Q: The target is the RNA polymerase sigma factor TcsR from Paeniclostridium sordellii: MSNLYESIRKYKCGYIEEILNILDMFDPLLNKFQRNSCYEDMKSELSLFMFNLIDNFPLEKDCFKEDKFIINYIYKSLKNKFIQVNKLHQKVKSYETNIDIIWVNNCDYANLLSTVIFEDIIKDLTQNEKNILRKIYLHGLRESEISRELNISRQAVNKTHLRALEKLKN

The starting binder is a nanobody: QVQLVESGGGLVQPGGRLRLSCAASGFTHLPSEMQWYRQSPGTERELVAAIMVPLNDPDYGDSVKGRFTISRDNAKTTVYLEMNSLKPEDTATYYCSATQFRRNYWGRGTQVTVSS

Here is the predicted structure of the unmutated complex.
């Protein structure tokens, strides 16, 4: 069984599908942050942030040879991002009658780059498979939410999801 | 192939203790979460406890909070349920599950009976 260090190492060595395994490991944590937020798209924001965090992970540091330090780094990074996004959306609601100020920083560029990398990973899948993976891993939607958005059965969403993952293993 | 095998069930008196174990095999990557569920005849399956695998962060159903403890052996893919202060209402078949890519894998269950 691959530990977290090895999964990140494999991703950086060209096993690009490993990013999906890493993102899946933290899916319950992202769900927990969403439940503790009044911001509807919190999970989507954290999922994209997580993707970028792994893509730029400083694996060369000696402390990260132990999984516990990797896990703590990811957790603290996600928690800090959660706090930042929560505060931003509470502040925006306070000024809803004013001109909105869009805060642009390196995070917006990094999110765009992570999306480009994700699109390359899934490029050979069918359009339906790509759509399902985007909704799950980039937008953080549950399969039940996707089922409602696409007006198809939850079983159909699940089947498409699993088939997409199987294709990426090959 | 993924397999989950529960053990440690049995008959115990009210106020007693039991420790359930679930050995998981066949995973190429860690599951994201492992859980214990229970089901009595004529009822729906009920979440008892869950643990986020990378973080070892537990969560519990309200009816067992403070009495049951979920834990995981980091060296093995094994999850435990320590059950204390058992009540007749805890009588059920207990199922281990693991979640990976939003798919649940289930064990066959182990019976726990709390009776005088």
């Amino acid at each position: 069984m691959s530990n977290l260090y090895e999964s990140i190492r494999k991703y950086k060595c060209g096993y690009i599908e490993e990013i999906l395994n890493i993102l899946d490991m933290f899916d319950p944590l992202l769900n927990k942050f969403q439940r503790n937020s009044c911001y509807e798209d919190m999970k989507s924001e954290l999922s994209l942030f997580m993707f970028n965090l792994i893509d730029n992970f400083p694996l060369e540091k000696d402390c990260f040879k132990e999984d516990k330090f990797i896990i703590n780094y990811i957790y603290k990074s996600l928690k800090n991002k959660f706090i930042q996004v929560n505060k931003l959306h509470q502040k925006v609601k306070s000024y809803e009658t004013n001109i909105d100020i869009i805060w642009v920083n390196n995070c917006d560029y990094a999110n765009l780059l992570s999306t480009v990398i994700f699109e390359d990973i899934i490029k050979d899948l069918t359009q339906n498979e790509k759509n399902i993976l985007r909704k799950i891993y980039l937008h953080g939607l549950r399969e039940s939410e996707i089922s409602r958005e696409l007006n198809i059965s939850r079983q159909a969403v699940n089947k498409t999801h699993l088939r997409a993952l199987e294709k990426l293993k090959n | 192939q993924v397999q989950l095998v529960e053990s440690g069930g049995g008959l115990v008196q009210p106020g007693g203790r039991l420790r359930l174990s679930c050995a998981a095999s066949g995973f190429t990557h860690l599951p994201s979460e492992m859980q214990w569920y229970r089901q009595s005849p004529g009822t729906e399956r009920e979440l008892v406890a869950a643990i986020m695998v990378p973080l070892n962060d537990p969560d519990y159903g309200d009816s067992v909070k403070g009495r049951f403890t979920i834990s995981r052996d980091n060296a093995k893919t094994t999850v435990y349920l320590e059950m204390n202060s058992l009540k007749p209402e805890d009588t059920a078949t207990y199922y281990c599950s693991a979640t990976q890519f939003r798919r649940n894998y289930w064990g066959r269950g182990t019976q726990v009976t709390v009776s005088s």

How does it sit?

A: Every structure and outcome here is a computational estimate, and none has been measured. Numbering is sequential along each chain. All three binding loops meet a mostly helical surface. CDR1 lies against the target's N-terminus, Glu18, Asn21, Met25 and Pro28. CDR2 covers a hydrophobic patch including Met25, Phe26, Leu29 and Ile71, and its Asp57 pairs with target Lys32. CDR3 reaches target Leu20, Asp24 and Asp27. This design is the first baseline.

Q: Binder Phe27 grazes target Met1, and Gln100 grazes Asp24. Does binding get worse or better with F27E+Q100Y?

A: Much worse, most likely, with no reliable pose. Such faint contacts don't explain it. Phe27 often supports CDR1 in nanobodies, so a charge there may unsettle the loop, but either mutation could be responsible.

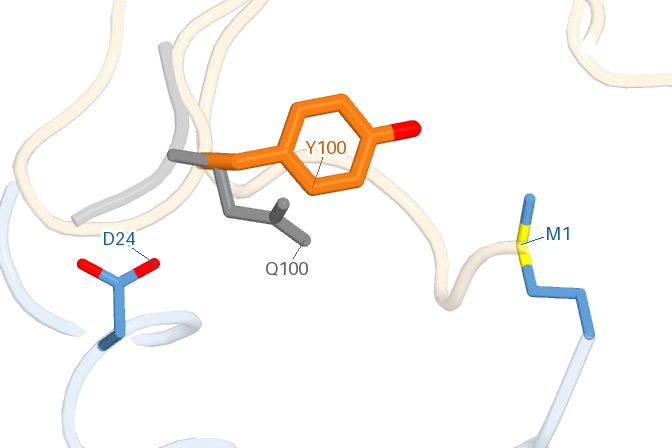
Q100Y near target Met1 and Asp24, with the mutant overlaid on the earlier pose; old side chains are gray, new ones orange and target residues blue. Only one of the repeated predictions is pictured each time, with dashes for its possible hydrogen bonds; only those that persist from model to model count as bonds in the text.

Q: Binder Ser32 rests on target Met25 and Pro28. Arg102 forms a salt bridge with target Asp27, sits near the similarly charged Lys43, touches Ile136 and hydrogen-bonds to the Leu141 backbone. Does S32D+R102S reduce binding?

A: Yes, the predicted drop is large, and no convincing complex forms. Aspartate may fit poorly against nonpolar neighbours, and serine lacks arginine's reach, though the two effects can't be separated.

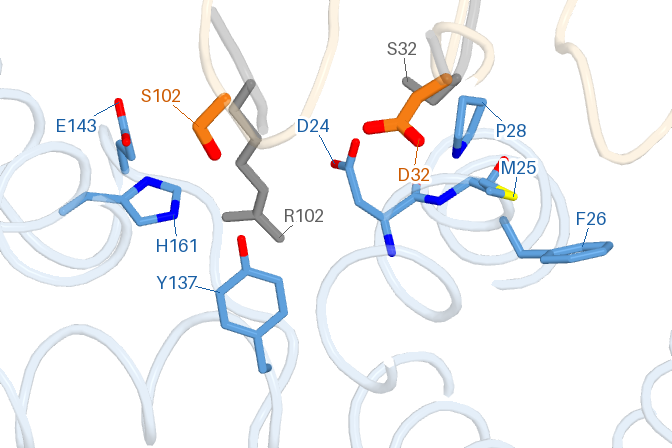
S32D+R102S overlaid on the earlier pose, with target residues including Asp24, Met25, Pro28 and Tyr137.

Q: Binder Leu30 leans on target Met1. In what direction, if any, would L30P move binding?

A: Sharply downward in the prediction, leaving the pose uncertain. Proline restricts the backbone and removes its hydrogen-bond donor, which may distort CDR1.

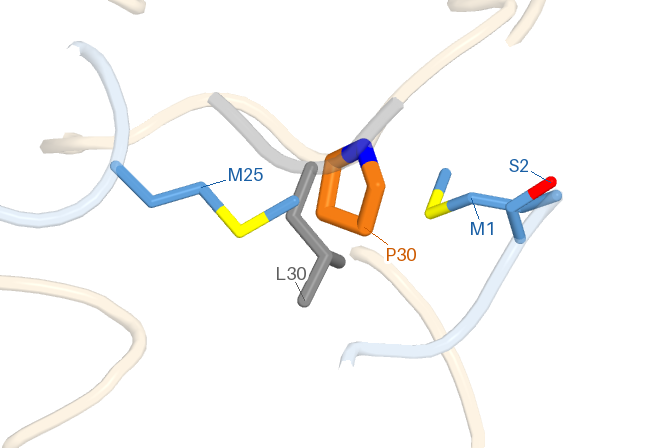
L30P overlaid on the earlier pose, near target Met1, Ser2 and Met25.

Q: Binder Leu55 nestles among target Leu29, Ile71 and Tyr75, while Gln100 skims Asp24. If the baseline acquires L55F+Q100L, which way does binding move?

A: Far downward, most likely, with no dependable placement. A rigid ring may be too bulky for leucine's niche, although Q100L could also contribute.

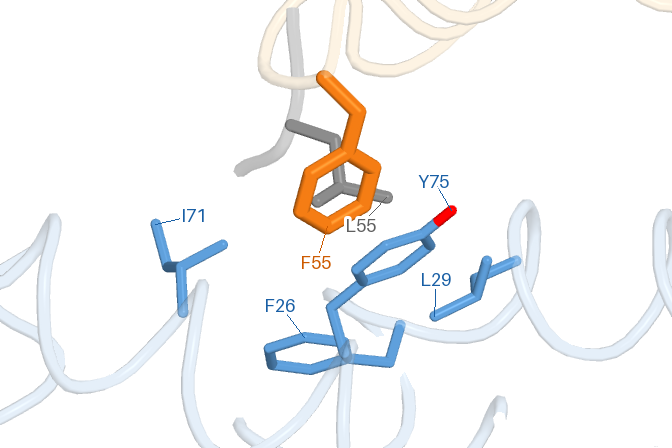
L55F with target Phe26, Leu29, Ile71 and Tyr75.

Q: Binder Pro54 lies against target Met25 and Phe26. Is binding enhanced by P54I?

A: Yes, greatly, according to the prediction. Ile54 keeps both contacts and adds target Ile71, while binder Met52 loses touch with target Lys32. The branched side chain probably fills the hydrophobic patch more fully. This mutant becomes the baseline.

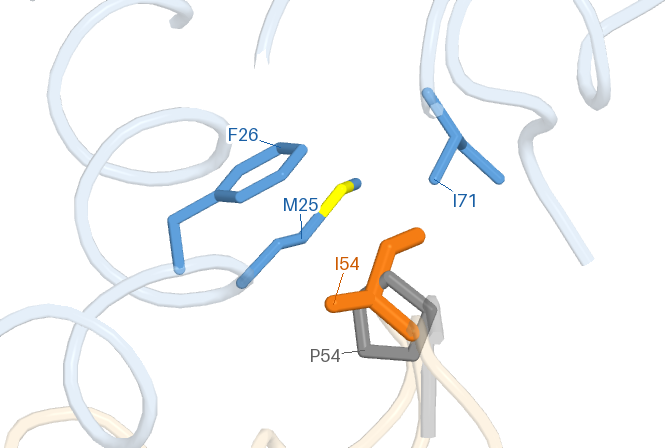
P54I with target Met25, Phe26 and Ile71.

Q: Binder Ser32 now touches target Asp24 as well as Met25 and Pro28. Is binding worse or better with S32D alone?

A: Far worse, most likely, and the pose is no longer trustworthy. Aspartate is larger than serine and brings negative charge beside target Asp24, so crowding and repulsion are both plausible.

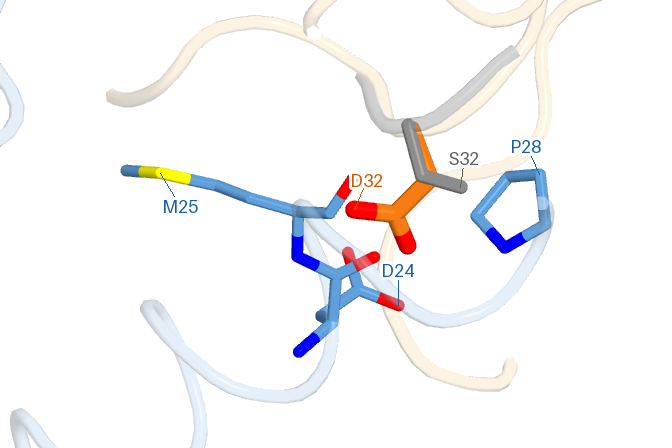
S32D overlaid on the earlier pose, with target Asp24, Met25 and Pro28.

Q: Take the same serine, against target Asp24, Met25 and Pro28. Does S32R reduce binding?

A: Yes, it is expected to fall steeply, again without a settled pose. Since both charges fare badly, the likelier problem is too little room for a larger, charged group.

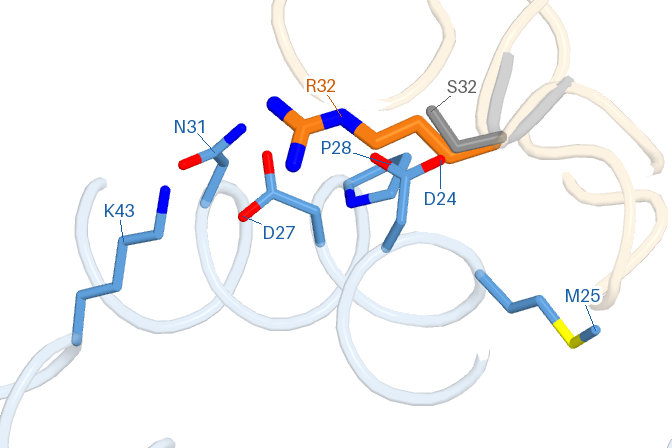
S32R overlaid on the earlier pose, with target residues including Asp24, Met25, Asp27 and Pro28.

Q: Binder Phe101 contacts target Leu20, Asn21 and Asp24, with a backbone hydrogen bond to Asp24. Arg102 pairs with target Asp27, near Lys43. Which way, if any, would F101H+R102I shift binding?

A: Downward, by prediction. His101 keeps those contacts and adds a hydrogen bond to target Asn21, but Ile102 loses the salt bridge and only brushes Asp24. A more polar ring beside Leu20 or a hydrophobic residue among charges could be the cost.

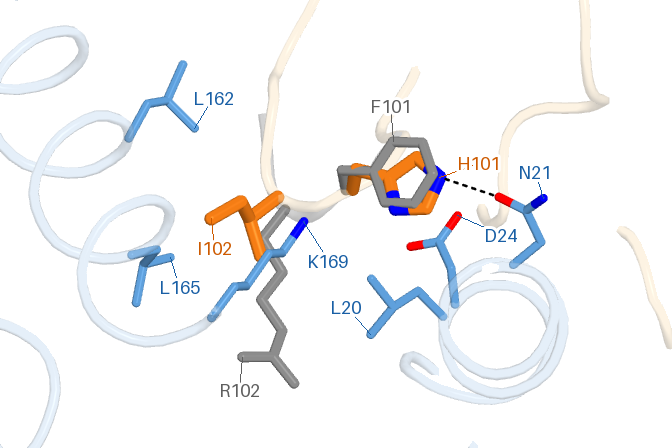
F101H+R102I near target Leu20, Asn21 and Asp24, with the old binder overlaid on the new pose.

Q: Binder Ser32 still meets target Asp24, Met25 and Pro28, and Phe101 meets Leu20, Asn21 and Asp24. Supposing the baseline gains S32W+F101D, where does binding go?

A: Steeply down, most likely, with no credible docking. Tryptophan could overfill serine's space, and aspartate could be repelled by target Asp24. Either might suffice.

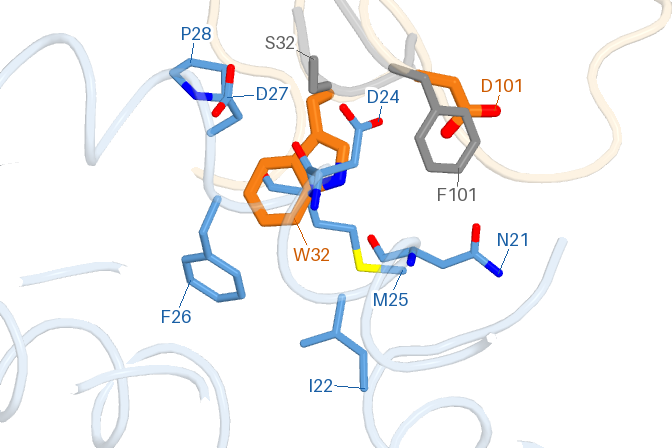
S32W+F101D overlaid on the earlier pose, with target residues including Asn21, Asp24, Met25 and Pro28.

Q: Binder His29 touches and hydrogen-bonds to target Asn21, and Gln100 just reaches Asp24. Does H29Q+Q100Y enhance binding?

A: No, predicted binding is essentially unaltered, so the baseline stays. Gln29 touches target Asn21 without the hydrogen bond, Tyr100 grazes Asp24 and Lys169, and binder Phe101 loses Leu20. Tyrosine seems tolerable here, which casts suspicion on F27E in the earlier pair, though the baseline has since changed.

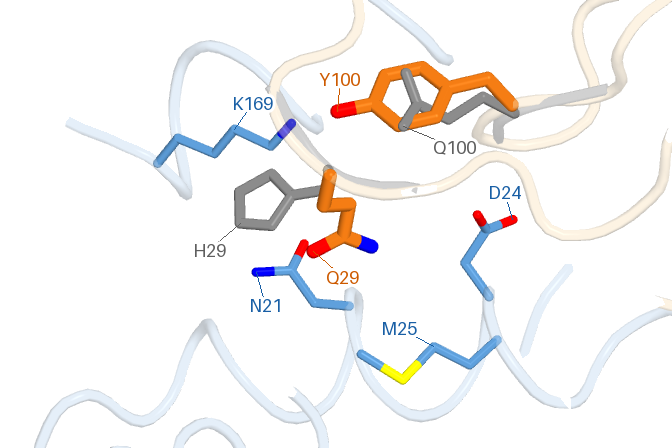
H29Q+Q100Y with target Asn21, Asp24, Met25 and Lys169, the old binder overlaid on the new pose.

Q: Binder Leu30 now has no lasting target contact, and Arg102 pairs with target Asp27 near Lys43. Does L30E+R102K make binding worse or better?

A: Most likely neither, and it isn't kept. Glu30 also makes no stable contact. Lys102 stays near target Lys43 but loses the salt bridge, and binder Ser32 loses Met25. That bridge appears dispensable, perhaps because the neighbouring positive charge offsets it.

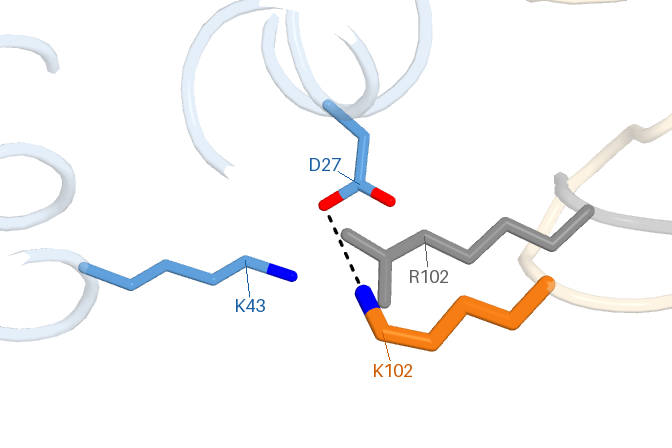
R102K with target Asp27 and Lys43.

Q: Binder Ile54 sits on target Met25, Phe26 and Ile71, while Asp59 has no consistent partner. Does I54W+D59K reduce binding?

A: Yes, heavily in the model, which finds no reliable pose. Tryptophan may be too large for the patch, but the charge reversal at 59 could matter too.

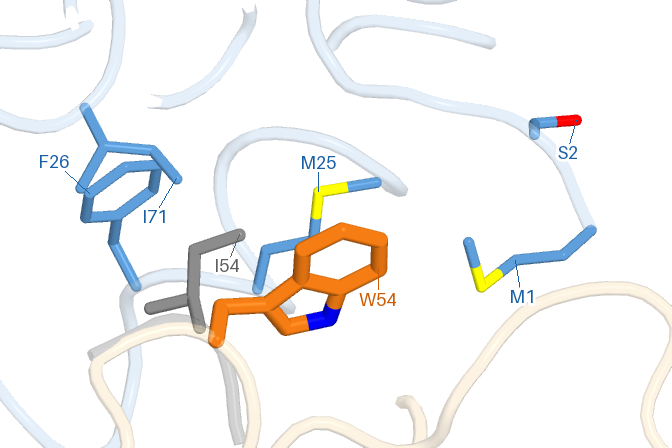
I54W overlaid on the earlier pose, with target residues including Met25, Phe26 and Ile71.

Q: Binder Met52 spans target Pro28 and Leu29. In what direction, if any, does M52L take binding?

A: Predicted binding goes down. Leu52 keeps target Pro28 but loses Leu29, and a new backbone hydrogen bond between binder Thr28 and target Ser2 doesn't compensate. Methionine's longer, flexible chain probably reaches where leucine cannot.

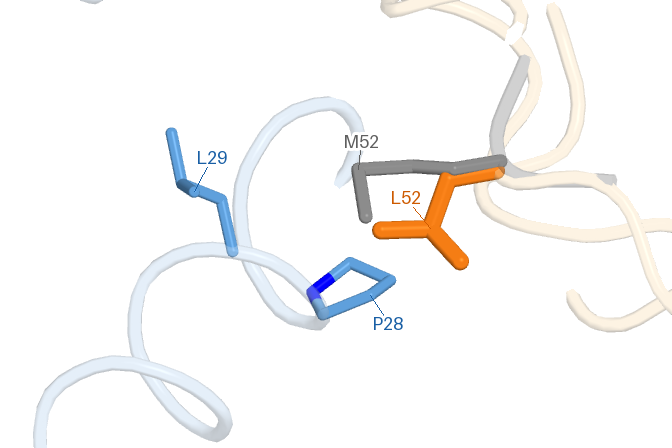
M52L with target Pro28 and Leu29, the old binder overlaid on the new pose.

Q: Binder His29 hydrogen-bonds to target Asn21, and Arg102 lies by Asp27 and Lys43. If the baseline takes on H29R+R102Q, which way does binding move?

A: Upward, most likely, and this becomes the baseline. Arg29 still touches target Asn21, trading that hydrogen bond for one to Ser7 and a salt bridge with Glu18. Gln102 only skims Asp24, Asp27 and Lys43. The new charge pair and reduced repulsion from Lys43 may both help.

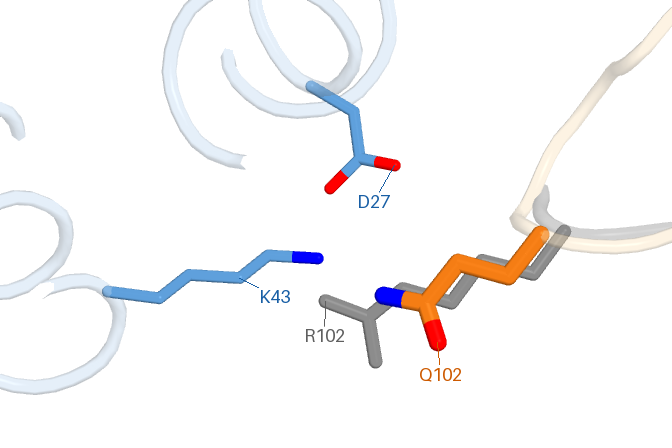
R102Q with target Asp27 and Lys43.

Q: Binder Gln100 grazes target Asp24. Phe101 contacts Leu20, Asn21 and Asp24, its backbone bonding to Asp24. Is binding enhanced by Q100R+F101L?

A: Yes, the prediction improves, and both mutations are kept. Arg100 forms a salt bridge with target Asp24 and a hydrogen bond to Asn21. Leu101 gives up Asn21 but keeps Leu20, Asp24 and the backbone bond. Binder Ser32 also gains a hydrogen bond to the Asp24 backbone. Fuller engagement of that aspartate is a plausible reason, though neither mutation is isolated.

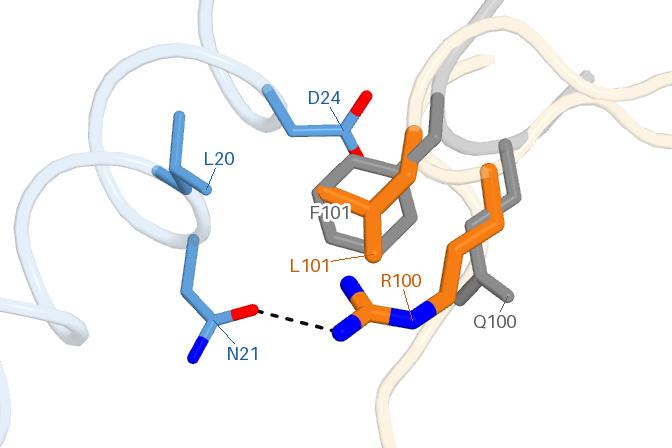
Q100R+F101L with target Leu20, Asn21 and Asp24.

Q: Which design comes out best overall?

A: The one carrying H29R+P54I+Q100R+F101L+R102Q, which has a confidently modelled interface and is predicted to bind far better than the start: QVQLVESGGGLVQPGGRLRLSCAASGFTRLPSEMQWYRQSPGTERELVAAIMVILNDPDYGDSVKGRFTISRDNAKTTVYLEMNSLKPEDTATYYCSATRLQRNYWGRGTQVTVSS

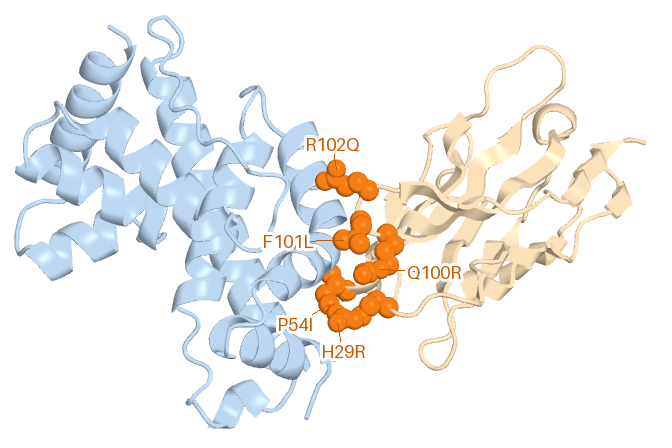
The final complex, with the target pale blue, the binder pale orange and side chains that differ from the start as orange spheres.

Q: What does this target want from a binder?

A: The predictions favor a well-fitted hydrophobic centre in CDR2: Met52 over target Pro28 and Leu29, Ile54 on Met25, Phe26 and Ile71, and Leu55 against Leu29 and Tyr75. In CDR1, they favor a small serine at 32, tucked against target Asp24, Met25 and Pro28. In CDR3, a hydrophobic residue at 101 suits target Leu20 while its backbone holds Asp24.

Complementary charges surround this centre in the final model. Binder Arg29 pairs with target Glu18, despite nearby Lys10, and Arg100 pairs with Asp24. Binder Asp57 and Asp59 pair with target Lys32 and Arg35. Position 102 needs no salt bridge and accepts neutral glutamine.

The predictions argue against proline at 30, either charge at 32 and leucine at 52. More tentatively, since these come only in pairs, they discourage large aromatics at 32, 54 and 55, acidic residues at 27 and 101, and lysine at 59.